A glycine sits in a loop just after a proline, with no side chain to offer, and the starting antibody reaches it with two backbone hydrogen bonds. It belongs to our target, an AMP-binding enzyme C-terminal domain-containing protein from unclassified Candidatus Hydrogenedentes. Every structure and effect described here comes from computer prediction, and none has been measured.

The target: MFKTGGENVFPCEIETVLEAHPAVLYSAVIAAPDNIYDEVAHAHVMVVPGAKVTVEELEAWCREHLASFRVPRILRIHPSLPLLASGKVDKLRLREMTEET

The starting antibody Fv: VH: DVQLQESGPSLVKPSQTLSLTCSVTGDSISMGLISWIRKFPGNRLEYMGYVKSNGISKYNPSLKSRISITRDTSKNQYYLDLNSVTTEDTATYYCANLDFAYWGQGTLVTVSA VL: DIVLTQSPATLSVTPGNSVSLSCRASQSIGSYLHWYQQKSHESPRLLIKAASELESGIPSRFSGSGSGTDFTLSINSVETEDFGMYFCQQYYDFPLTFGGGTKLEIK

Predicted complex (target, then binder):
Amino acid sequence: MFKTGGENVFPCEIETVLEAHPAVLYSAVIAAPDNIYDEVAHAHVMVVPGAKVTVEELEAWCREHLASFRVPRILRIHPSLPLLASGKVDKLRLREMTEET
Amino acid sequence: DVQLQESGPSLVKPSQTLSLTCSVTGDSISMGLISWIRKFPGNRLEYMGYVKSNGISKYNPSLKSRISITRDTSKNQYYLDLNSVTTEDTATYYCANLDFAYWGQGTLVTVSA
Amino acid sequence: DIVLTQSPATLSVTPGNSVSLSCRASQSIGSYLHWYQQKSHESPRLLIKAASELESGIPSRFSGSGSGTDFTLSINSVETEDFGMYFCQQYYDFPLTFGGGTKLEIK
Repeated sequence: MFKTGGENVFPCEIETVLEAHPAVLYSAVIAAPDNIYDEVAHAHVMVVPGAKVTVEELEAWCREHLASFRVPRILRIHPSLPLLASGKVDKLRLREMTEET
Repeated sequence: DVQLQESGPSLVKPSQTLSLTCSVTGDSISMGLISWIRKFPGNRLEYMGYVKSNGISKYNPSLKSRISITRDTSKNQYYLDLNSVTTEDTATYYCANLDFAYWGQGTLVTVSA
Repeated sequence: DIVLTQSPATLSVTPGNSVSLSCRASQSIGSYLHWYQQKSHESPRLLIKAASELESGIPSRFSGSGSGTDFTLSINSVETEDFGMYFCQQYYDFPLTFGGGTKLEIK
């Protein structure tokens, strides 16, 4: 849980909405610094084989299914995501990978 | 290690429903989804569709309303139902994992009067 | 649907020689192509991922190349256990599709 402009944001709620999209296989939402809102949601997505979904389509999906303050500020599609032994996305490793760029 | 095994009837009559089970053993972490693939006589392979671990499915349009792919997470089992079969559905049926690194051994299903 | 055309349909080779198998896509698929080996009464075995990435446990005499529409599976110094069917498979667009296969047989 983190705060965006004073509102509580739970990554798992956003991840559940993303993964309900037929094209989305795994997702991870991490908090990122923002000068105005303190922290904002960044979404990282892996899609199923053969999917032709765009970032714009996934952002529209989020706006349709989430309250506006929960909608990710940035959404990226990755060829793969690092996974923990539990099958969940390794958010520590993912944050390291994205901060290196 | 992940192991997949298909099971079900080897003979089905025309117009009936073909029902198969894919049983998965081992670490399920590599199983983001399960795919069903079939191989016809003459070595033609057809991708049938998938079910994600959250139960969402997608099907080859060639099979449309005839196909259902479902799962039971408590049993770690995945199911293929193909309705209204004809002799053209005679094939060896396989299940495979997300990256196609693991396949079941395959099960031959013959559709015959 | 994306059509994958494999050629030749049958390829006869003496063990120890090298061969190349072709897979051509009906449209550009980038590098979204897998190669499989399938022997009689066995399931497909993944050899090459993403056009050129050797799968873990596959001998280094296998290699893949190409992108876009033209793809090649190469087997350097064919061994007797390499005889069987070879399939390409695209995962660029749904539904996923397979090539018709190339039979590799002893000359």

Numbering runs sequentially along each chain. Antibody residues are marked heavy or light, and unmarked residues belong to the target. At the start, light CDR3 lies along the loop from P49 to K52, which contains that glycine, G50. Heavy CDR2 meets the stretch from E19 to V24, heavy CDR3 touches L25 and P49, and heavy CDR1 reaches S86 and G87. Each mutant is built on the best design so far, called the parent, and compared with it.

## Heavy S28A + G32H + K58A

Is this triple mutation predicted to impair binding? No, it improves the modelled binding, and the mutant becomes the parent.

In CDR1, heavy G32 only grazes L25 and Y26. Histidine packs against both and hydrogen bonds to the L25 backbone, a job suited to a flat ring with polar nitrogens. Heavy S28 has no stable contact, while alanine brushes A85, S86 and G87. Heavy position 58, in CDR2, has no lasting contact with either side chain. Light Y91 also takes over from light L96 in packing against P49. The histidine makes the most visible difference, but this mutant alone cannot divide the credit.

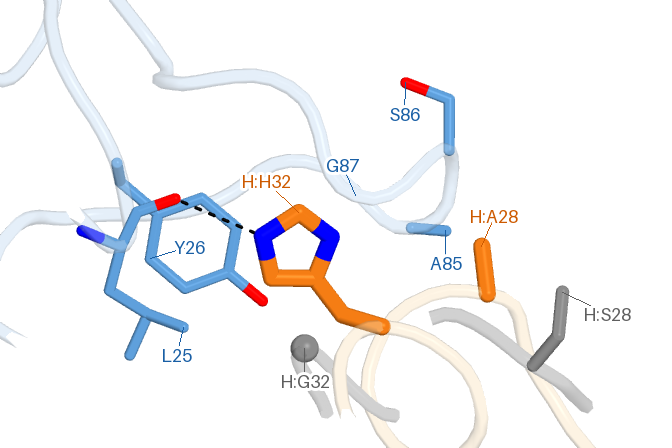
Heavy G32H and S28A beside L25, Y26, A85, S86 and G87, with old side chains in gray, new ones in orange and target residues in blue. Throughout, dashed lines are the polar contacts of just the one model drawn; the text counts only contacts that most of the models share.

## Heavy A28S

If heavy A28S were built, would it be expected to beat the parent? Probably not; it would fall far short.

Restoring serine removes the faint contact with A85 through G87, and the losses spread along CDR1. Heavy I29 leaves L83, and heavy H32 loses both its packing and its hydrogen bond at L25, although light F94 gains packing on G50. That is a lot for one added hydroxyl, and it suggests that alanine helps the whole loop settle against the target. Heavy A28 stays.

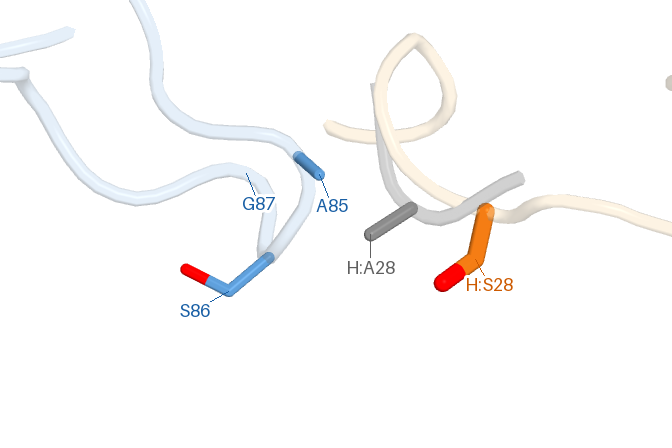
Heavy A28S near A85, S86 and G87.

## Heavy H32L

Does heavy H32L help or hurt predicted binding? It hurts.

Leucine has no polar side-chain atoms to replace the histidine's bond to the L25 backbone. It also gives up the packing on L25 and Y26, merely skimming L25, M46, L83 and G87. Nearby contacts rearrange, with heavy K52 gaining L25 and V48 and heavy I56 losing P22. Hydrophobic bulk alone appears insufficient here, and the parent keeps its histidine.

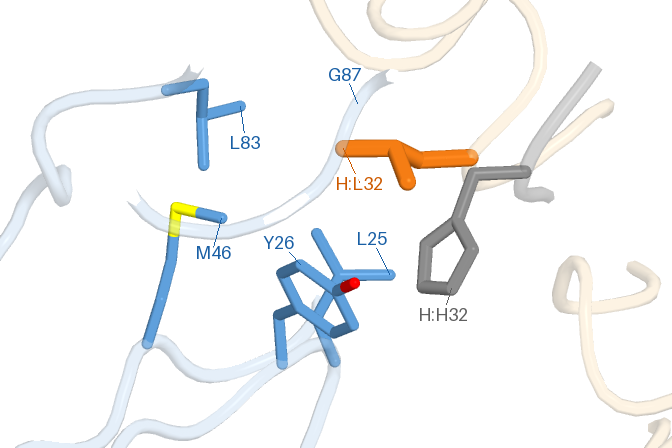
Heavy H32L with L25, Y26, M46, L83 and G87.

## Heavy H32Y + Y50R, light F94G

How does this mutant compare with the parent in predicted affinity? It falls well below it.

In the parent, heavy H32 holds L25 and Y26, heavy Y50 bonds to the P22 backbone and packs on V48, and light F94 pairs its backbone with G50. The mutant has no reliable placement on the target, so there are no new contacts to read. A larger ring, a new charge beside V48 or a more flexible light CDR3 could each contribute. None of the three is kept.

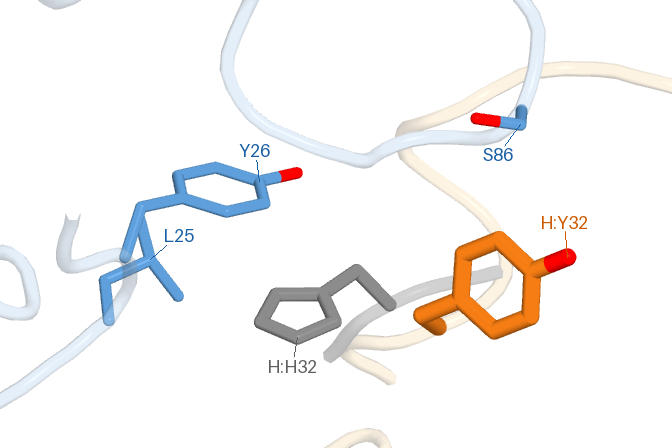
Heavy H32Y near L25, Y26 and S86, with the mutant laid onto the parent's pose.

## Heavy L33S + Y50L + N54L

Would the prediction prefer this mutant for engaging the target? No, it strongly favors the parent.

Heavy L33 normally covers L25 and V48, a nonpolar surface poorly matched by a small, polar serine. The two new leucines lack the groups with which heavy Y50 and heavy N54 bond to the backbones of P22 and E19. Again the binding position is uncertain, so these are plausible costs that cannot be separated. The parent stands.

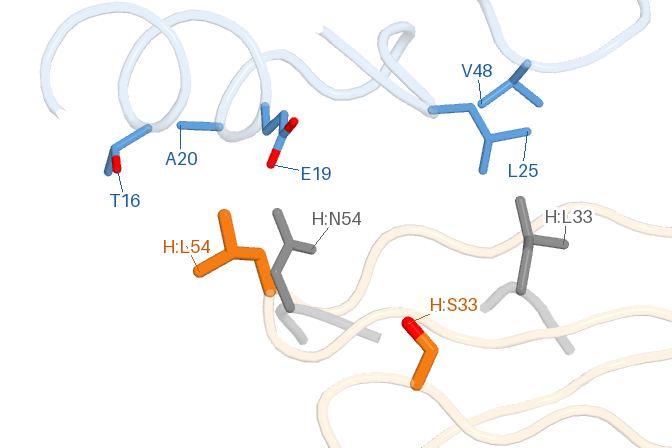
Heavy N54L and L33S with T16, E19, A20, L25 and V48.

## Heavy I29Q, light Y91N + D93L

What happens to predicted affinity with these three mutations? It falls.

Heavy I29 packs against L83, whereas the polar glutamine only brushes S86 and G87. Light N91 keeps the tyrosine's P49 packing and G50 backbone bond. Light D93 rests against K52, but leucine scarcely reaches K52 or G50 and removes a negative charge beside the lysine. Heavy H32 also switches its hydrogen bond from the L25 backbone to Y26. Any of these shifts could contribute, and the set is dropped.

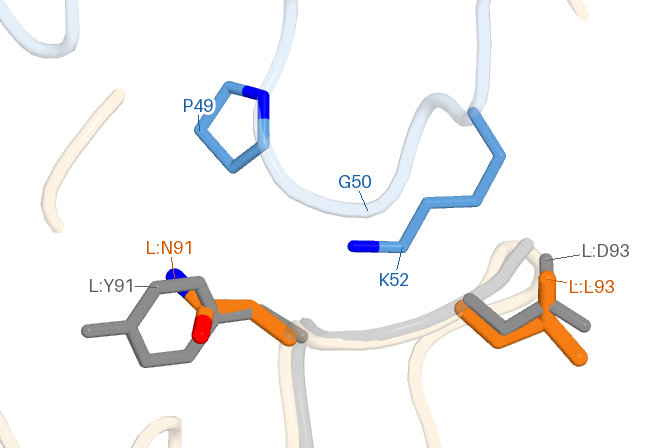
Light Y91N and D93L beside P49, G50 and K52.

## Light Y92R

Does light Y92R impair binding in the model? Yes, severely.

Light Y92 packs against K52 and hydrogen bonds to it through its own backbone. Arginine loses both interactions and makes only glancing contact with G50, A51 and K52. Light D93 gains a salt bridge to K52 and light L96 regains P49, without rescuing the result. Placing a positive charge next to the target's lysine is a likely problem, and the arginine is rejected.

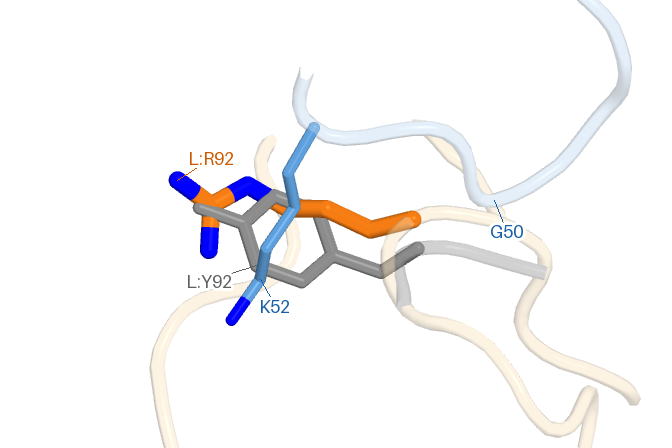
Light Y92R next to G50 and K52.

## Heavy I29E + L98Y, light Y91F

Would this combination be predicted to outdo the parent? Probably not; it comes out weaker.

Heavy E29 trades packing on L83 for a salt bridge with K88. In CDR3, heavy Y98 keeps L25 but exchanges P49 for Y26 and M46. Light F91 retains the G50 bond while moving from P49 to P79.

The antibody as a whole shifts, losing the bonds from heavy H32, heavy Y50 and heavy K52 to the backbones of L25, P22 and E19, respectively. Heavy K52 finds the P22 backbone instead. The attractive new contacts seem not to repay those disrupted, so the parent remains.

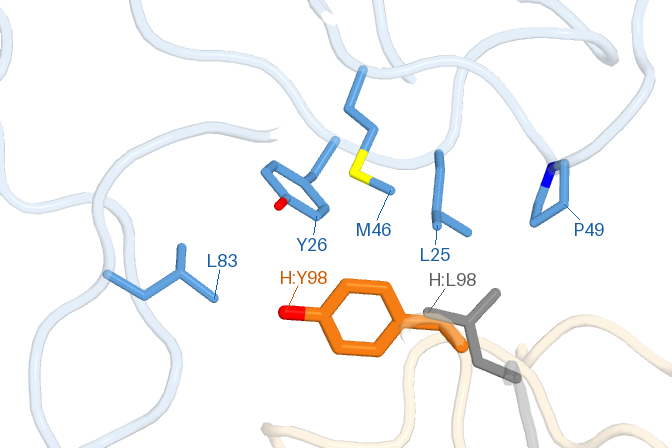
Heavy L98Y with L25, Y26, M46, P49 and L83.

## Heavy H32Y

On its own, does heavy H32Y help or hurt the computed binding? It hurts.

Tyrosine keeps none of the histidine's hold on L25 and Y26 and finds no stable contact of its own. Heavy L33 loses L25, and the bonds from heavy Y50 to P22 and heavy K52 to E19 disappear. New contacts form elsewhere, including light-chain ones with P79 and S80. With leucine also worse, the position seems to favor histidine's particular size and hydrogen-bond geometry, and histidine stays.

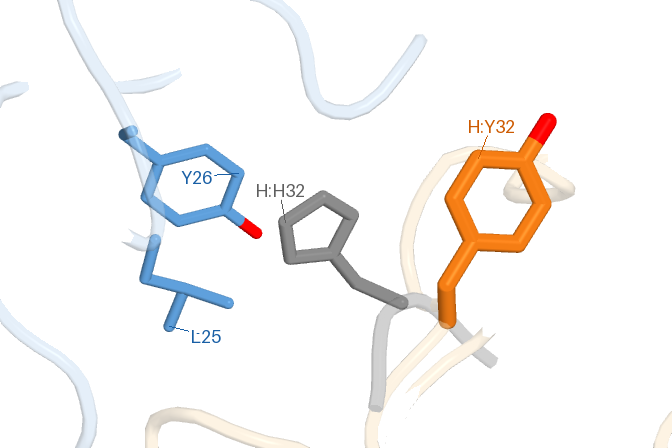
Heavy H32Y near L25 and Y26.

## Heavy I56T

Where does heavy I56T stand against the parent in expected affinity? It matches it closely.

Heavy I56, in CDR2, packs against A20 and P22. Threonine is also branched near the backbone, but it is shorter and more polar, and it keeps only A20. Losing P22 carries no clear cost here. With no gain either, isoleucine is retained.

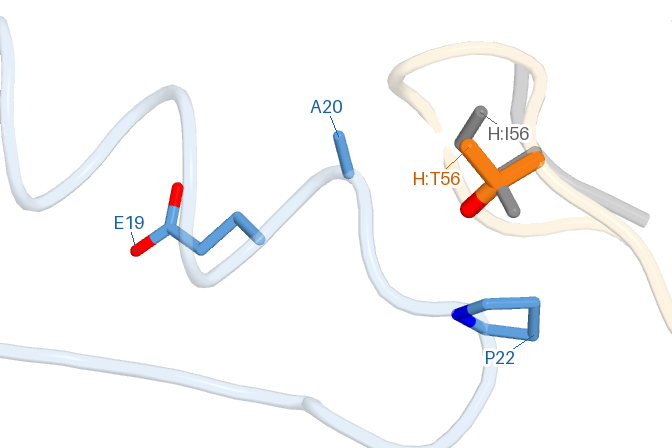
Heavy I56T beside E19, A20 and P22.

## Light Y92A

Would light Y92A be preferred over the parent? No; neither is predicted to bind better.

Alanine gives up the packing and backbone bond to K52, leaving only faint contact with G50 and K52. Arginine loses those same interactions and fares far worse, which suggests that its penalty comes from the charge or shape it introduces. The tyrosine ring looks dispensable, though it stays in the parent.

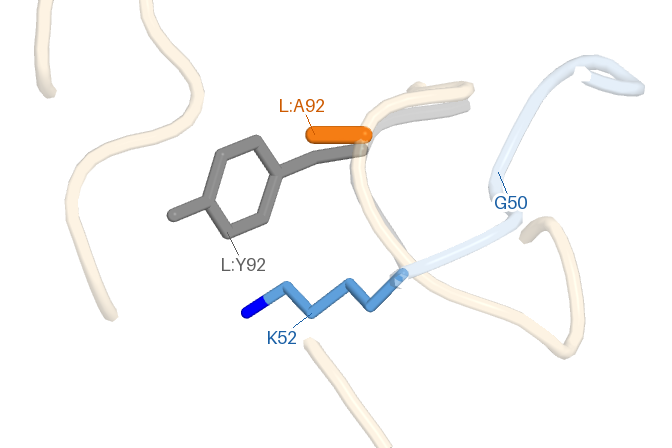
Light Y92A next to G50 and K52.

## Light D93R

How does predicted affinity change with light D93R? It falls sharply.

Aspartate lies against K52, and arginine reverses its charge. The mutant cannot be placed on the target with confidence, so the cause is an inference. Still, this is the second single arginine mutation beside K52 to fare badly, consistent with repulsion between positive charges. Light D93 is kept.

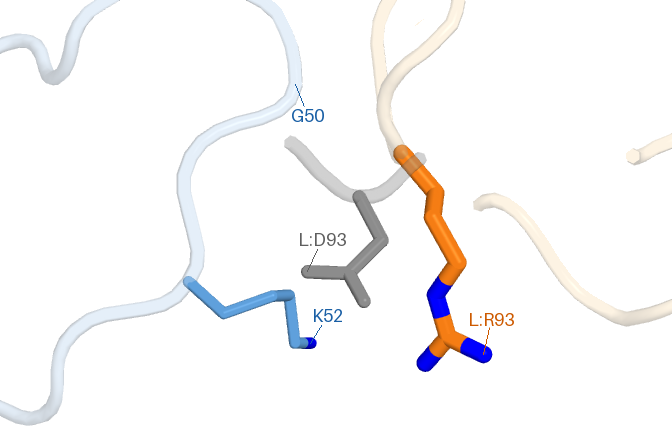
Light D93R near G50 and K52.

## Heavy Y50W

Is heavy Y50W expected to impair binding? No; predicted binding is left intact.

Tryptophan loses the tyrosine's hydrogen bond to the P22 backbone, but it packs against P22 and keeps V48. Light L96 also gains contact with P49. The broader ring may make up in packing what it loses in hydrogen bonding. The tie leaves tyrosine in place.

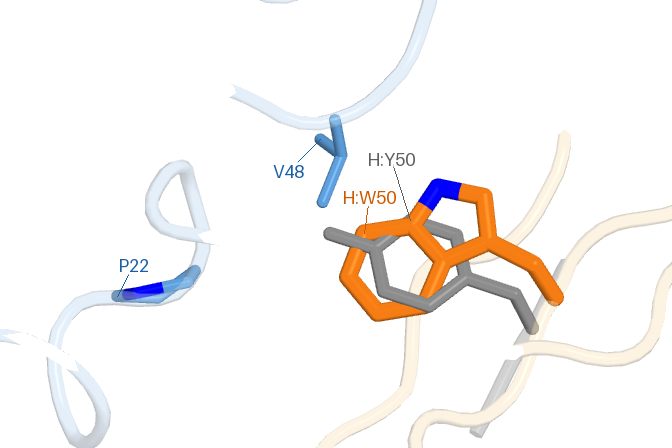
Heavy Y50W with P22 and V48.

## Heavy I56V

If heavy I56V were made, would it beat the parent? Most likely yes, according to the prediction, and it becomes the new parent.

Valine packs on A20 and P22 just as isoleucine does, so the contacts do not explain the gain. One possibility is that a shorter side chain fits more comfortably, provided it stays nonpolar. That would also account for threonine, similar in size but polar, only breaking even.

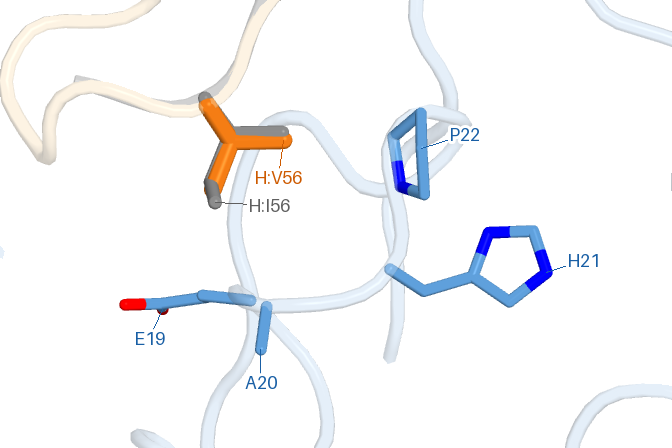
Heavy I56V beside E19, A20, H21 and P22.

## Light F94L

Does light F94L hurt or help the modelled binding? It helps, and leucine is carried forward.

The backbone-to-backbone bond with G50 survives, and leucine adds packing against G50 and A51. These two small residues leave the loop's main chain accessible, and a compact, branched side chain may nestle there more easily than a rigid ring.

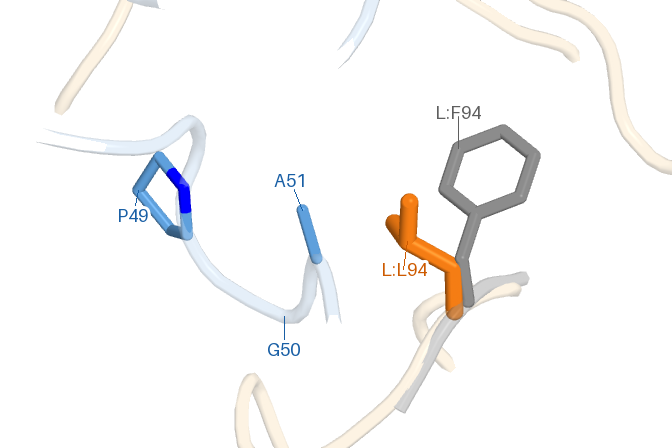
Light F94L with P49, G50 and A51.

## Heavy I29V + H32G + L98E

How does this mutant's predicted affinity compare with the parent's? It falls short.

Heavy V29 loses L83 and only skims A85 and G87. Heavy G32 makes a backbone hydrogen bond to Y26 but gives up the histidine's packing and L25 bond. Heavy E98 keeps L25 and bonds to Y26, while losing P49. Heavy V56 also comes off A20. Two new bonds to Y26 apparently do not offset these losses, though no single mutation can be blamed. The set is discarded.

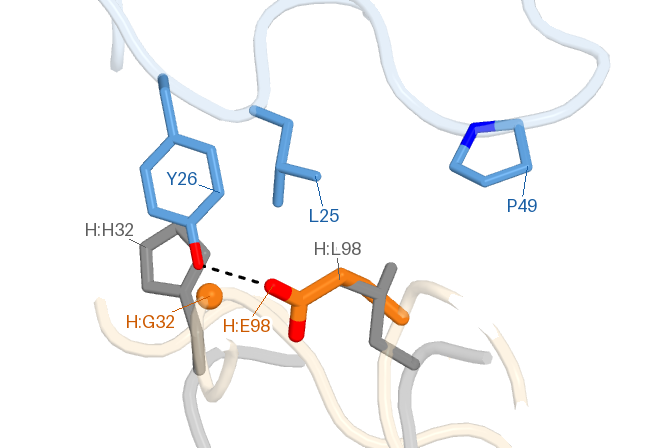
Heavy L98E and H32G with L25, Y26 and P49.

## What the target wants

The best design carries heavy S28A + G32H + K58A + I56V and light F94L. It has a confidently modelled interface and is predicted to bind far better than the starting antibody.

Its sequence: VH: DVQLQESGPSLVKPSQTLSLTCSVTGDAISMHLISWIRKFPGNRLEYMGYVKSNGVSAYNPSLKSRISITRDTSKNQYYLDLNSVTTEDTATYYCANLDFAYWGQGTLVTVSA VL: DIVLTQSPATLSVTPGNSVSLSCRASQSIGSYLHWYQQKSHESPRLLIKAASELESGIPSRFSGSGSGTDFTLSINSVETEDFGMYFCQQYYDLPLTFGGGTKLEIK

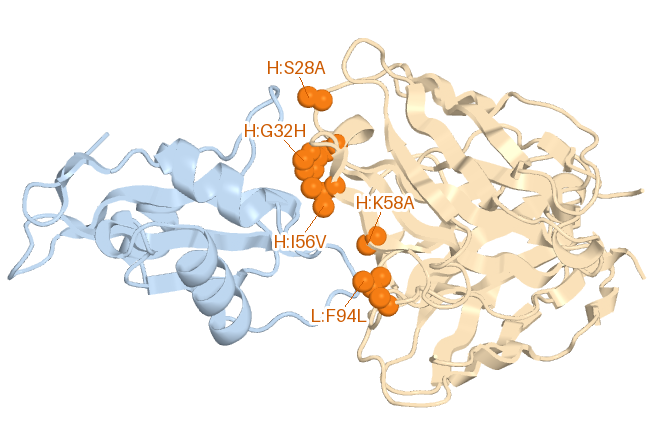
The final complex, with the target in pale blue, the antibody in pale orange and side chains that differ from the start as orange spheres.

The predictions favor an antibody that hydrogen bonds to the target's backbone and packs closely around those bonds. In heavy CDR1, that means alanine at heavy 28 against S86 and histidine at heavy 32 against L25 and Y26. Heavy I29, heavy L33 and heavy L98 supply nonpolar cover for L83, L25, V48 and P49, although they are changed only in combinations, so their individual worth is uncertain.

In heavy CDR2, heavy K52 bonds to the backbones of E19, H21 and V24, and heavy N54 to that of E19. Either tyrosine or tryptophan suits heavy 50, while heavy 56 does best with a small, nonpolar valine. In light CDR3, light Y91 and light L94 hold the G50 backbone, with leucine preferred over phenylalanine at light 94. Light 92 tolerates alanine, and light 93 is best left as aspartate among the options tried.

The predictions argue against serine at heavy 28, leucine or tyrosine at heavy 32, and arginine beside the target's K52. They also give no support to gaining a new salt bridge or hydrogen bond at the expense of the established backbone bonds and the packing around them.